Student: The target is ferredoxin from Bacillota: MKTLAELEEIRKKMQSKVNIREHGSNVTRIVVGMATCGIAAGARPVLNKIAEEVAKRNLKDVIVTQTGCIGICQYEPVVEVYVPGQEKVTYVKMTPEKAVRMVNDHIVNGNVVYEYTIGAVAK

The starting nanobody, numbered sequentially along its chain, is: QLQLVESGGGLVQAGGSLRLSCTASGSAFLLGWFRQGPGKEREFVAYINLDTGSTYYADSVKGRFTISRDNAKNTLYLQMNSLKSEDTAVYYCAAWRLAGREFRNVWGKGTRVTVSS

Co-folded model of the target and the binder:
């Protein structure tokens, strides 16, 4: 059973998280898995290519990040894309060439590359 | 913090050359140049990827401009040859680095290049 004090603390934490993300609410996030298995599968070249495409196009509302293990090592390199107002898209077995297409089609033009998604590949 | 300071801009006659410099205080993995002409949007000129060594140029400058880096001096260069009046712009140095988990970019203040006919 949660006390009133515990509920208030949870509320404050949630409000703090909202405040921290205020500038990022309209920001697309591209997250590349860079755990040991991702690095061995070639995640670094994928990250580099995504960063290059975002930079040379001067995409201002796009943040590129790296993270640890995403938990699906058999599908590395994994790239997760968070577009405001859309469900997360998980791309798997990515390569630098596929990353170029993903940035052009999905990030710039808004068209998910369905054939690269985990849903298409894991079938 | 990463800081970028450009220099080398000035007035030059068409067909001439200039060399722009950008000193970086800190590390980055991608360094580049952008430019903004009068009444235009800021546009890409060239970059160098420090992880791979790859260089890339906008079509409008390919063959005339050369990007390079002196790692010992932490200095990025843009050698601009065969300058045209359309190269008139403020040239910005830009850097991209992985700061912890996020890719972050920094812009310099810019250096003016004017190409007279």
């Amino acid at each position: 059973m949660k006390t009133l004090a515990e509920l208030e603390e949870i509320r404050k934490k949630m409000q703090s998280k909202v405040n921290i993300r205020e500038h990022g609410s309209n920001v697309t996030r591209i997250v590349v898995g860079m755990a040991t298995c991702g690095i061995a599968a070639g995640a670094r070249p994928v990250l580099n290519k995504i960063a290059e495409e975002v930079a040379k196009r001067n995409l201002k509302d796009v943040i590129v990040t790296q993270t640890g293990c995403i938990g699906i090592c058999q599908y590395e390199p994994v790239v997760e894309v968070y577009v405001p107002g859309q469900e997360k898209v998980t791309y798997v077995k990515m390569t630098p060439e596929k990353a170029v297409r993903m940035v052009n089609d999905h990030i710039v033009n808004g068209n998910v590359v369905y054939e690269y998604t985990i849903g298409a590949v894991a079938k | 913090q990463l800081q970028l300071v450009e220099s080398g801009g000035g007035l030059v006659q068409a067909g001439g050359s200039l060399r722009l410099s950008c000193t970086a205080s800190g590390s980055a993995f991608l360094l580049g140049w952008f430019r903004q002409g009068p009444g235009k949007e800021r546009e890409f000129v060239a970059y160098i990827n420090l992880d791979t060594g790859s260089t890339y140029y906008a079509d409008s400058v390919k063959g005339r401009f050369t990007i390079s880096r002196d790692n010992a001096k932490n200095t990025l260069y843009l050698q601009m040859n065969s300058l045209k009046s359309e190269d008139t712009a403020v040239y910005y140095c830009a850097a991209w680095r992985l700061a912890g988990r996020e890719f972050r970019n920094v812009w310099g203040k810019g250096t003016r290049v004017t190409v007279s006919s």

All structures and binding outcomes here are computed predictions, not measurements.

Suppose someone swaps in p.Leu30Pro/p.Arg101Leu/p.Phe103Tyr. Would that be an upgrade for binding?

Tutor: No, a large predicted downgrade. In the starting binder, Leu30 in CDR1 rests against target Glu52, while Arg101 and Phe103 in CDR3 form backbone hydrogen bonds with target strand residues Gln66 and Val64. The mutant cannot be placed reliably, and no single mutation can be blamed.

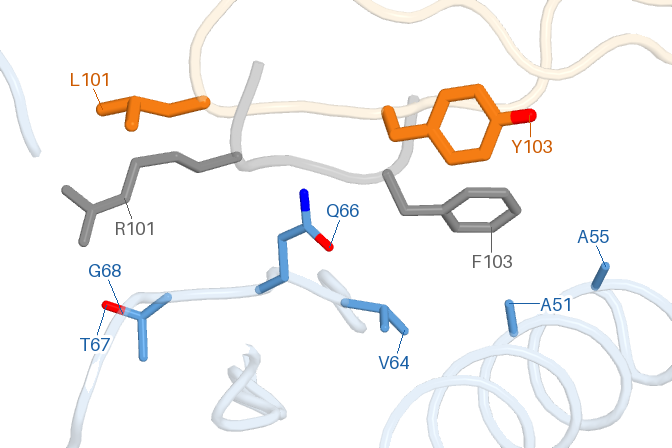
Mutations p.Phe103Tyr and p.Arg101Leu are overlaid on the earlier pose, old side chains gray and new orange, with target residues including Val64 and Gln66 blue. Each close-up shows one of several predicted models, with close polar atoms joined by dashes; the text follows the consensus of the predictions, so the two can differ.

Student: Good or bad for binding: p.Trp96Ile?

Tutor: Very bad, by prediction. Binder Trp96 in CDR3 lies against Ala55 on the target helix, and with isoleucine no dependable pose emerges. A smaller, branched side chain probably cannot cover the same surface as the broad indole ring.

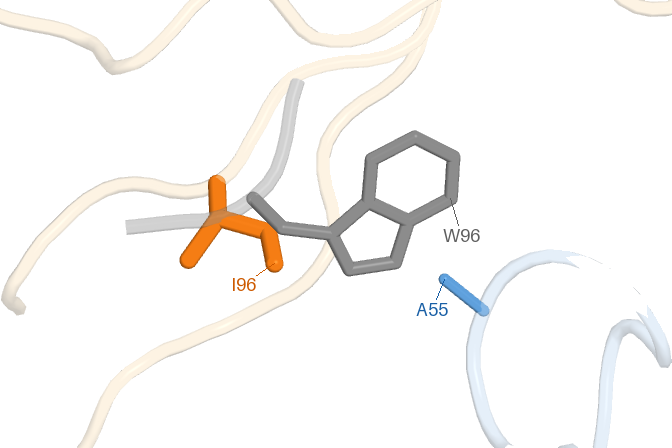
Mutation p.Trp96Ile is overlaid on the earlier pose beside target Ala55.

Student: Does p.Phe29Thr undermine what the running best already does well?

Tutor: Yes, it weakens predicted binding. Binder Phe29 in CDR1 covers target Ala51, whereas the threonine design has no clear placement. Alanine's tiny side chain may leave space that needs a large hydrophobic partner.

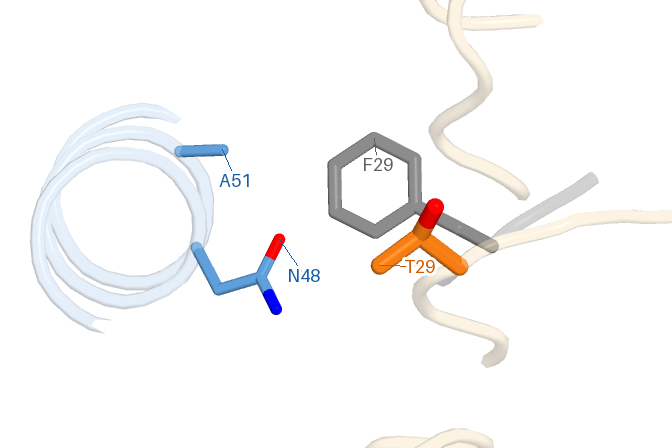
Mutation p.Phe29Thr appears with target Asn48 and Ala51.

Student: Is binding better after p.Tyr47Glu/p.Asp51Asn/p.Phe103Leu, or not?

Tutor: Not better; it is predicted to be worse. Binder Tyr47, at the start of CDR2, hydrogen-bonds to target Glu52 and touches target Lys56, while binder Asp51 forms a salt bridge with target Arg44. The new pose is uncertain. An acid facing Glu52, a neutralized salt bridge or the loss of the binder's Phe103 ring could each contribute.

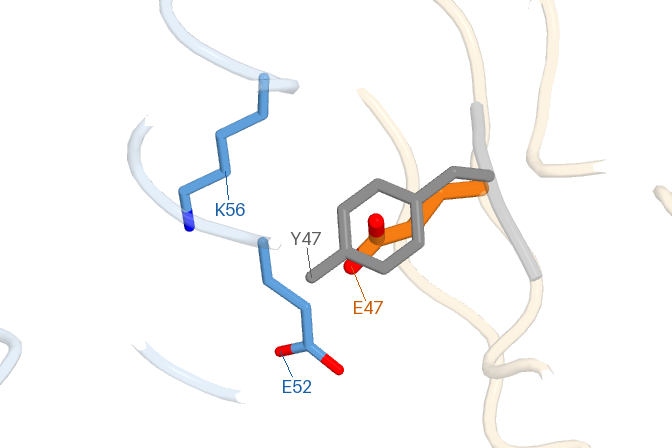
Mutation p.Tyr47Glu is overlaid on the earlier pose near target Glu52 and Lys56.

Student: Would swapping in p.Thr52His be an upgrade?

Tutor: No, the prediction is more of a wash. Binder Thr52 in CDR2 only grazes target Asn48 and Glu52, and histidine adds a hydrogen bond to that glutamate. The bond may merely repay the cost of displacing water. The starting design remains the running best.

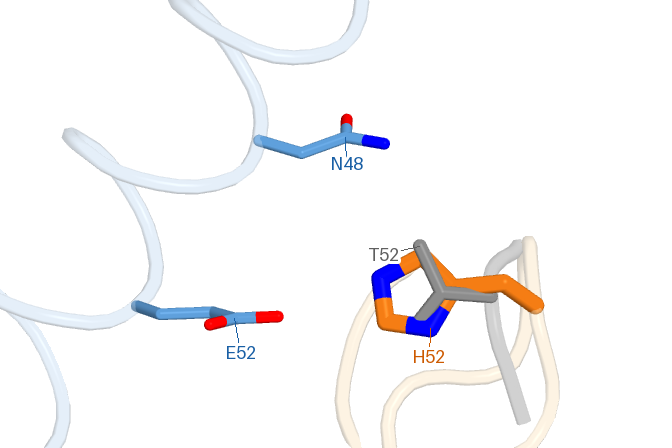
Mutation p.Thr52His appears with target Asn48 and Glu52.

Student: Is p.Tyr56Arg/p.Leu98Phe/p.Arg101Gly good or bad for binding?

Tutor: Good, with a large predicted gain, so all three carry forward. In CDR3, Leu98 touches target Gln66, whereas Phe98 reaches the hydrophobic target Leu47. Gly101 gives up the backbone bond to target Gln66 and only skims the strand. Binder Tyr56, on the flank of CDR2, has no steady contact, and its replacement brings a positive charge near target Lys56.

Elsewhere, binder Asn49 and Ser54 gain hydrogen bonds to target Asn48 and Glu52, respectively, and binder Phe103 reaches target Ala55. Better hydrophobic packing and a more pliable loop may both help, but this design cannot separate them.

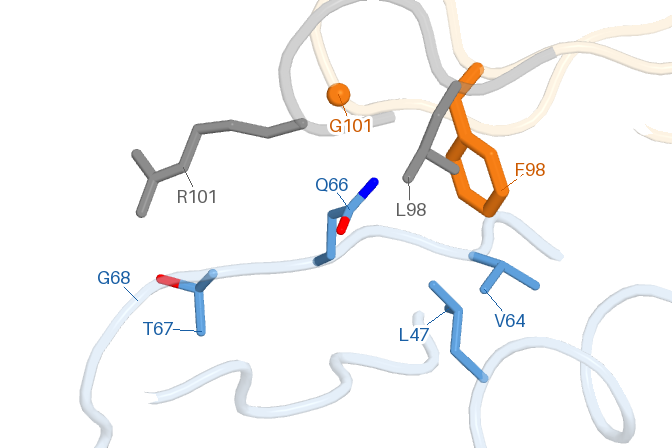
Mutations p.Arg101Gly and p.Leu98Phe appear with target Leu47, Val64 and Gln66.

Student: Does p.Phe103Tyr undermine the new running best?

Tutor: Yes, severely, according to the prediction. Binder Phe103 nestles among target Ala51, Ala55 and Val64, and the tyrosine design has no reliable pose. The added hydroxyl probably lacks room or a polar partner in this hydrophobic patch between helix and strand.

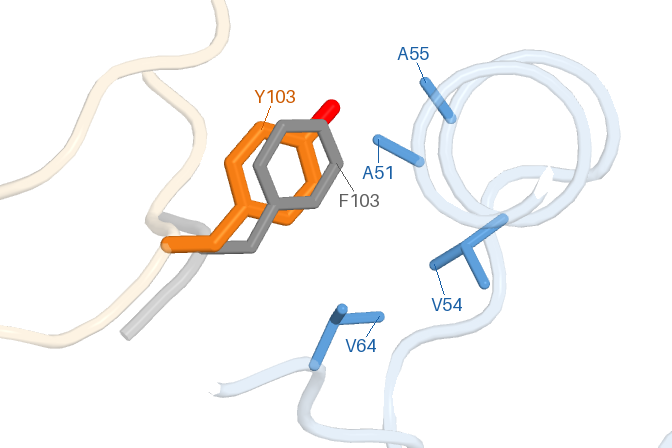
Mutation p.Phe103Tyr is overlaid on the earlier pose among target Ala51, Val54, Ala55 and Val64.

Student: Is binding better after p.Tyr47Asn?

Tutor: No, it is computed to be worse. Binder Tyr47 spans target Glu52 and Lys56, but asparagine holds no steady contact, presumably because it is too short. Binder Asp51 also loses its packing against target Asn48, and binder Ser54 its bond to target Glu52.

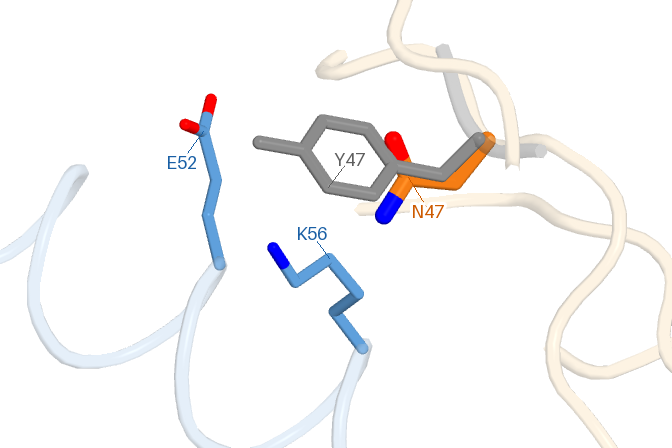
Mutation p.Tyr47Asn appears with target Glu52 and Lys56.

Student: Suppose the design takes p.Arg56Tyr/p.Trp96Phe/p.Phe103Tyr. Is that an upgrade?

Tutor: No, a steep predicted downgrade, with no trustworthy pose. It removes the like charge near target Lys56 but alters two binder rings that meet target Ala55. Since p.Phe103Tyr is damaging alone, it could account for the drop, leaving the other effects unclear.

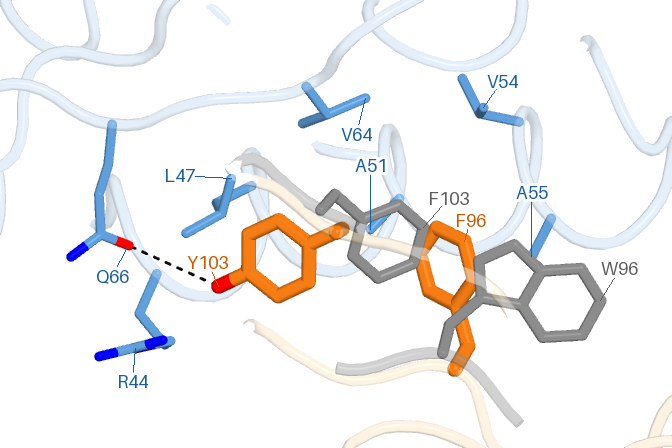
Mutations p.Phe103Tyr and p.Trp96Phe appear with target residues including Ala51, Ala55 and Val64.

Student: Good or bad: p.Tyr47Phe/p.Trp96Leu/p.Phe103Tyr?

Tutor: Bad; modelled binding is far worse, and the placement is unresolved. The binder loses the Tyr47 hydroxyl facing target Glu52 and the broad ring over target Ala55. With the harmful Tyr103 also present, neither loss can be judged separately.

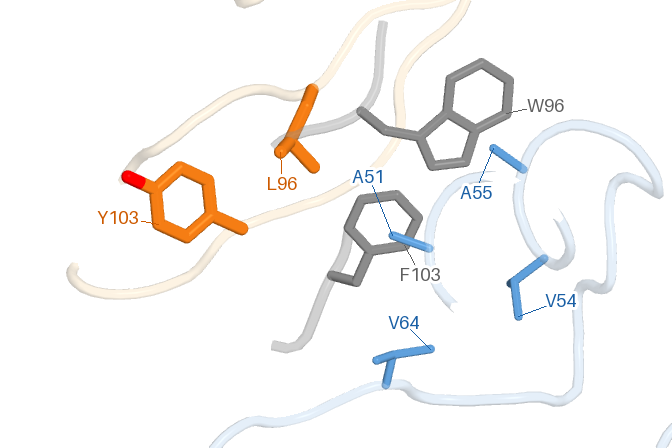
Mutations p.Phe103Tyr and p.Trp96Leu are overlaid on the earlier pose near target Ala51, Ala55 and Val64.

Student: Does p.Thr52Arg undermine the running best?

Tutor: Yes, predicted binding falls sharply. Binder Thr52 now rests against target Asn48, and the arginine design finds no convincing pose. Nearby target Glu52 might seem to invite a positive charge, but arginine may be too long to fit.

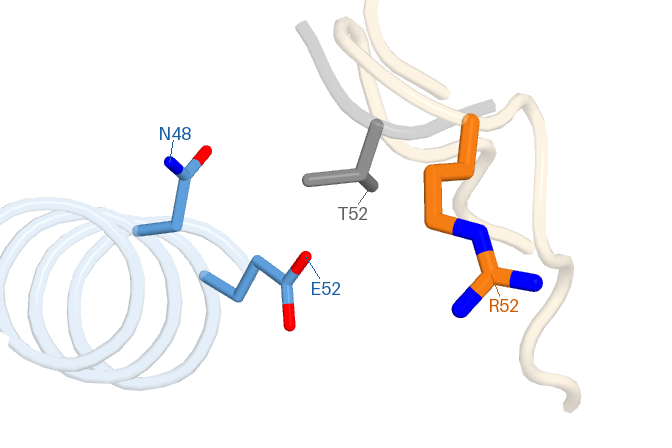
Mutation p.Thr52Arg is overlaid on the earlier pose beside target Asn48 and Glu52.

Student: Is binding better with p.Asn105Thr, or not?

Tutor: It is predicted to be much worse. Neither side chain at this late CDR3 position steadily touches the target, yet the pose shifts. Binder Tyr47, Asn49 and Asp51 lose their links to target Lys56, Asn48 and Arg44, respectively. The effect seems indirect, perhaps through loop shape.

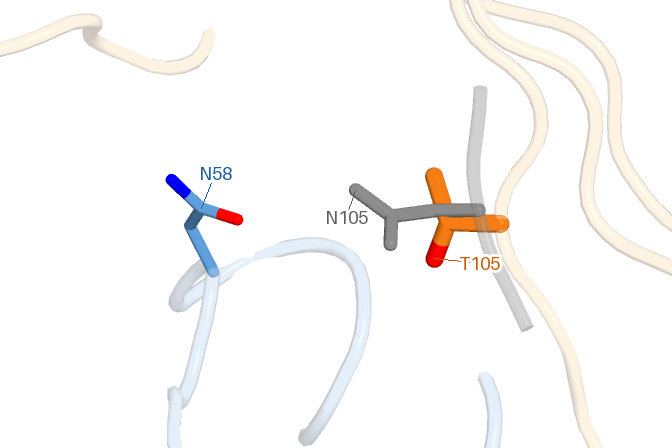
Mutation p.Asn105Thr appears with target Asn58.

Student: Would p.Tyr47Lys be an upgrade?

Tutor: No, a major predicted downgrade, without a credible pose. Lysine could in principle pair with target Glu52, but it sacrifices the ring lying across that residue and target Lys56, and may repel the latter.

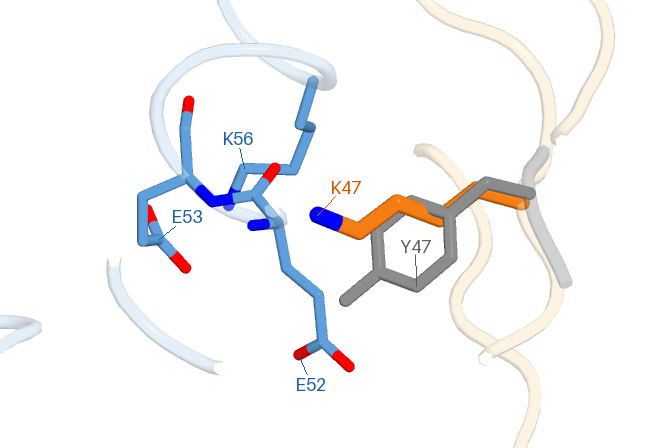
Mutation p.Tyr47Lys is overlaid on the earlier pose near target Glu52, Glu53 and Lys56.

Student: Good or bad for binding: p.Asn49Gly?

Tutor: Bad, by a wide computed margin. Binder Asn49 in CDR2 hydrogen-bonds to both target Asn48 and Glu52, and the glycine design cannot be positioned with confidence. Glycine removes the bridging amide and may also loosen the loop.

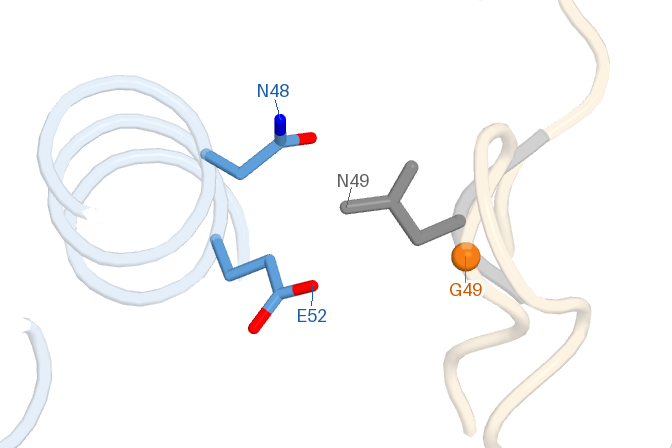
Mutation p.Asn49Gly is overlaid on the earlier pose beside target Asn48 and Glu52.

Student: Does p.Phe29Asn/p.Thr52Tyr/p.Glu102Tyr undermine what the running best does well?

Tutor: Yes, expected binding is far weaker. Binder Phe29 and Thr52 both meet target Asn48, with Phe29 also covering target Ala51. Binder Glu102 lies along target Ile63 and Thr65 and hydrogen-bonds to target His23, despite the like charge of target Glu22 nearby. The mutant's pose is too uncertain to show which change matters.

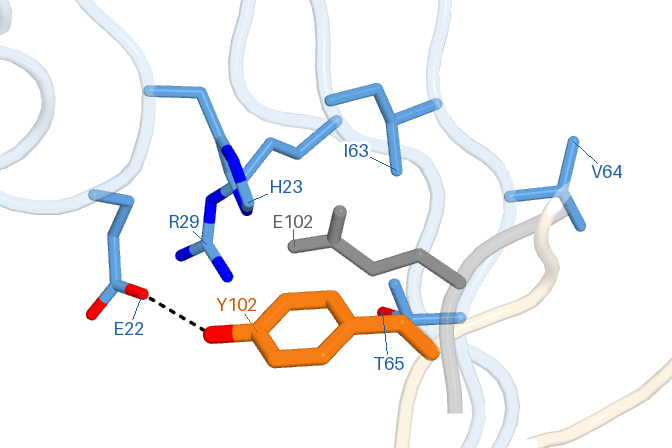
Mutation p.Glu102Tyr appears with target Glu22, His23, Arg29, Ile63 and Thr65.

Student: Is binding better after p.Arg56Tyr alone, or not?

Tutor: Better, yes, in the prediction, and this becomes the running best. The restored binder tyrosine now leans against target Lys56, probably replacing charge repulsion with packing along lysine's hydrocarbon stem. That apparently outweighs losing binder Ser54's bond to target Glu52 and binder Phe103's contact with target Ala55. The earlier gain therefore seems to come despite the arginine.

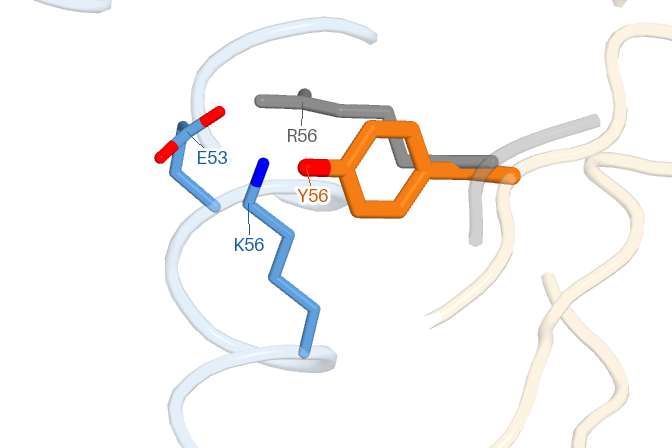
Mutation p.Arg56Tyr appears with target Glu53 and Lys56.

Student: Suppose someone swaps in p.Phe98Tyr. Is that an upgrade?

Tutor: No, a predicted downgrade. Binder Phe98 contacts target Leu47, Val64 and Gln66, but tyrosine lets go of Val64. Binder Asn49 also loses its hydrogen bond to target Asn48, and binder Asp51 and Thr52 their packing there. Accommodating the hydroxyl may disturb the wider fit.

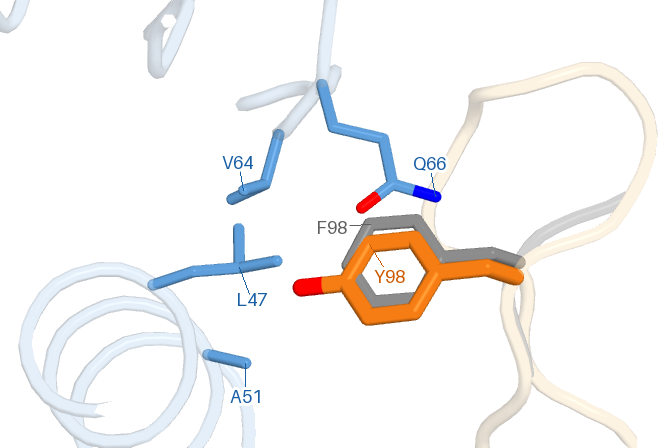
Mutation p.Phe98Tyr appears with target Leu47, Ala51, Val64 and Gln66.

Student: Which design is best overall?

Tutor: The one carrying p.Leu98Phe/p.Arg101Gly, two mutations never introduced separately. It is predicted to bind far better than the start, with moderate confidence in the interface: QLQLVESGGGLVQAGGSLRLSCTASGSAFLLGWFRQGPGKEREFVAYINLDTGSTYYADSVKGRFTISRDNAKNTLYLQMNSLKSEDTAVYYCAAWRFAGGEFRNVWGKGTRVTVSS

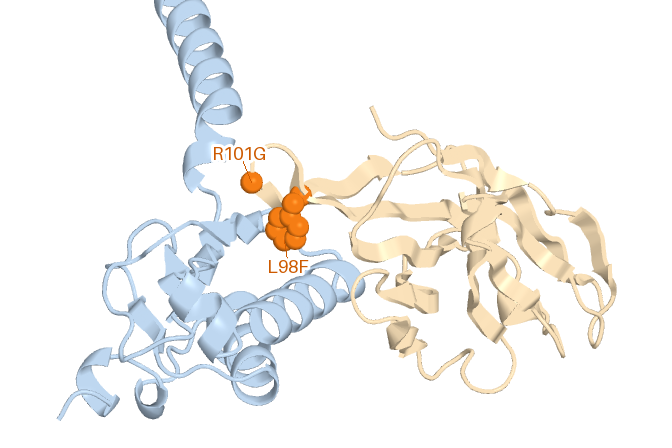
The whole final complex shows the target pale blue and the binder pale orange, with p.Leu98Phe/p.Arg101Gly marked by orange spheres.

Student: What does this target want from a binder?

Tutor: The predictions favor aromatic side chains over its hydrophobic helix and strand surface: binder Phe29 on target Ala51, Trp96 on target Ala55, Phe98 on target Leu47 and Val64, and Phe103 on target Ala51 and Val64, with a backbone bond to that valine. The favored CDR3 pairs Phe98 with the flexible Gly101.

Along the polar surface, they favor binder Tyr47 and Tyr56 against target Lys56, Tyr47 bonded to target Glu52, and the Asn49 amide bridging target Asn48 and Glu52. The binder's acidic Asp51 and Glu102 pair with target Arg44 and Arg29, though neither is mutated alone.

They argue against adding hydroxyls to binder Phe98 or Phe103, placing positive charges at binder positions 47, 52 or 56, and shrinking binder Phe29, Tyr47, Asn49 or Trp96. They also favor keeping binder Asn105 over threonine, even though it makes no steady contact with the target.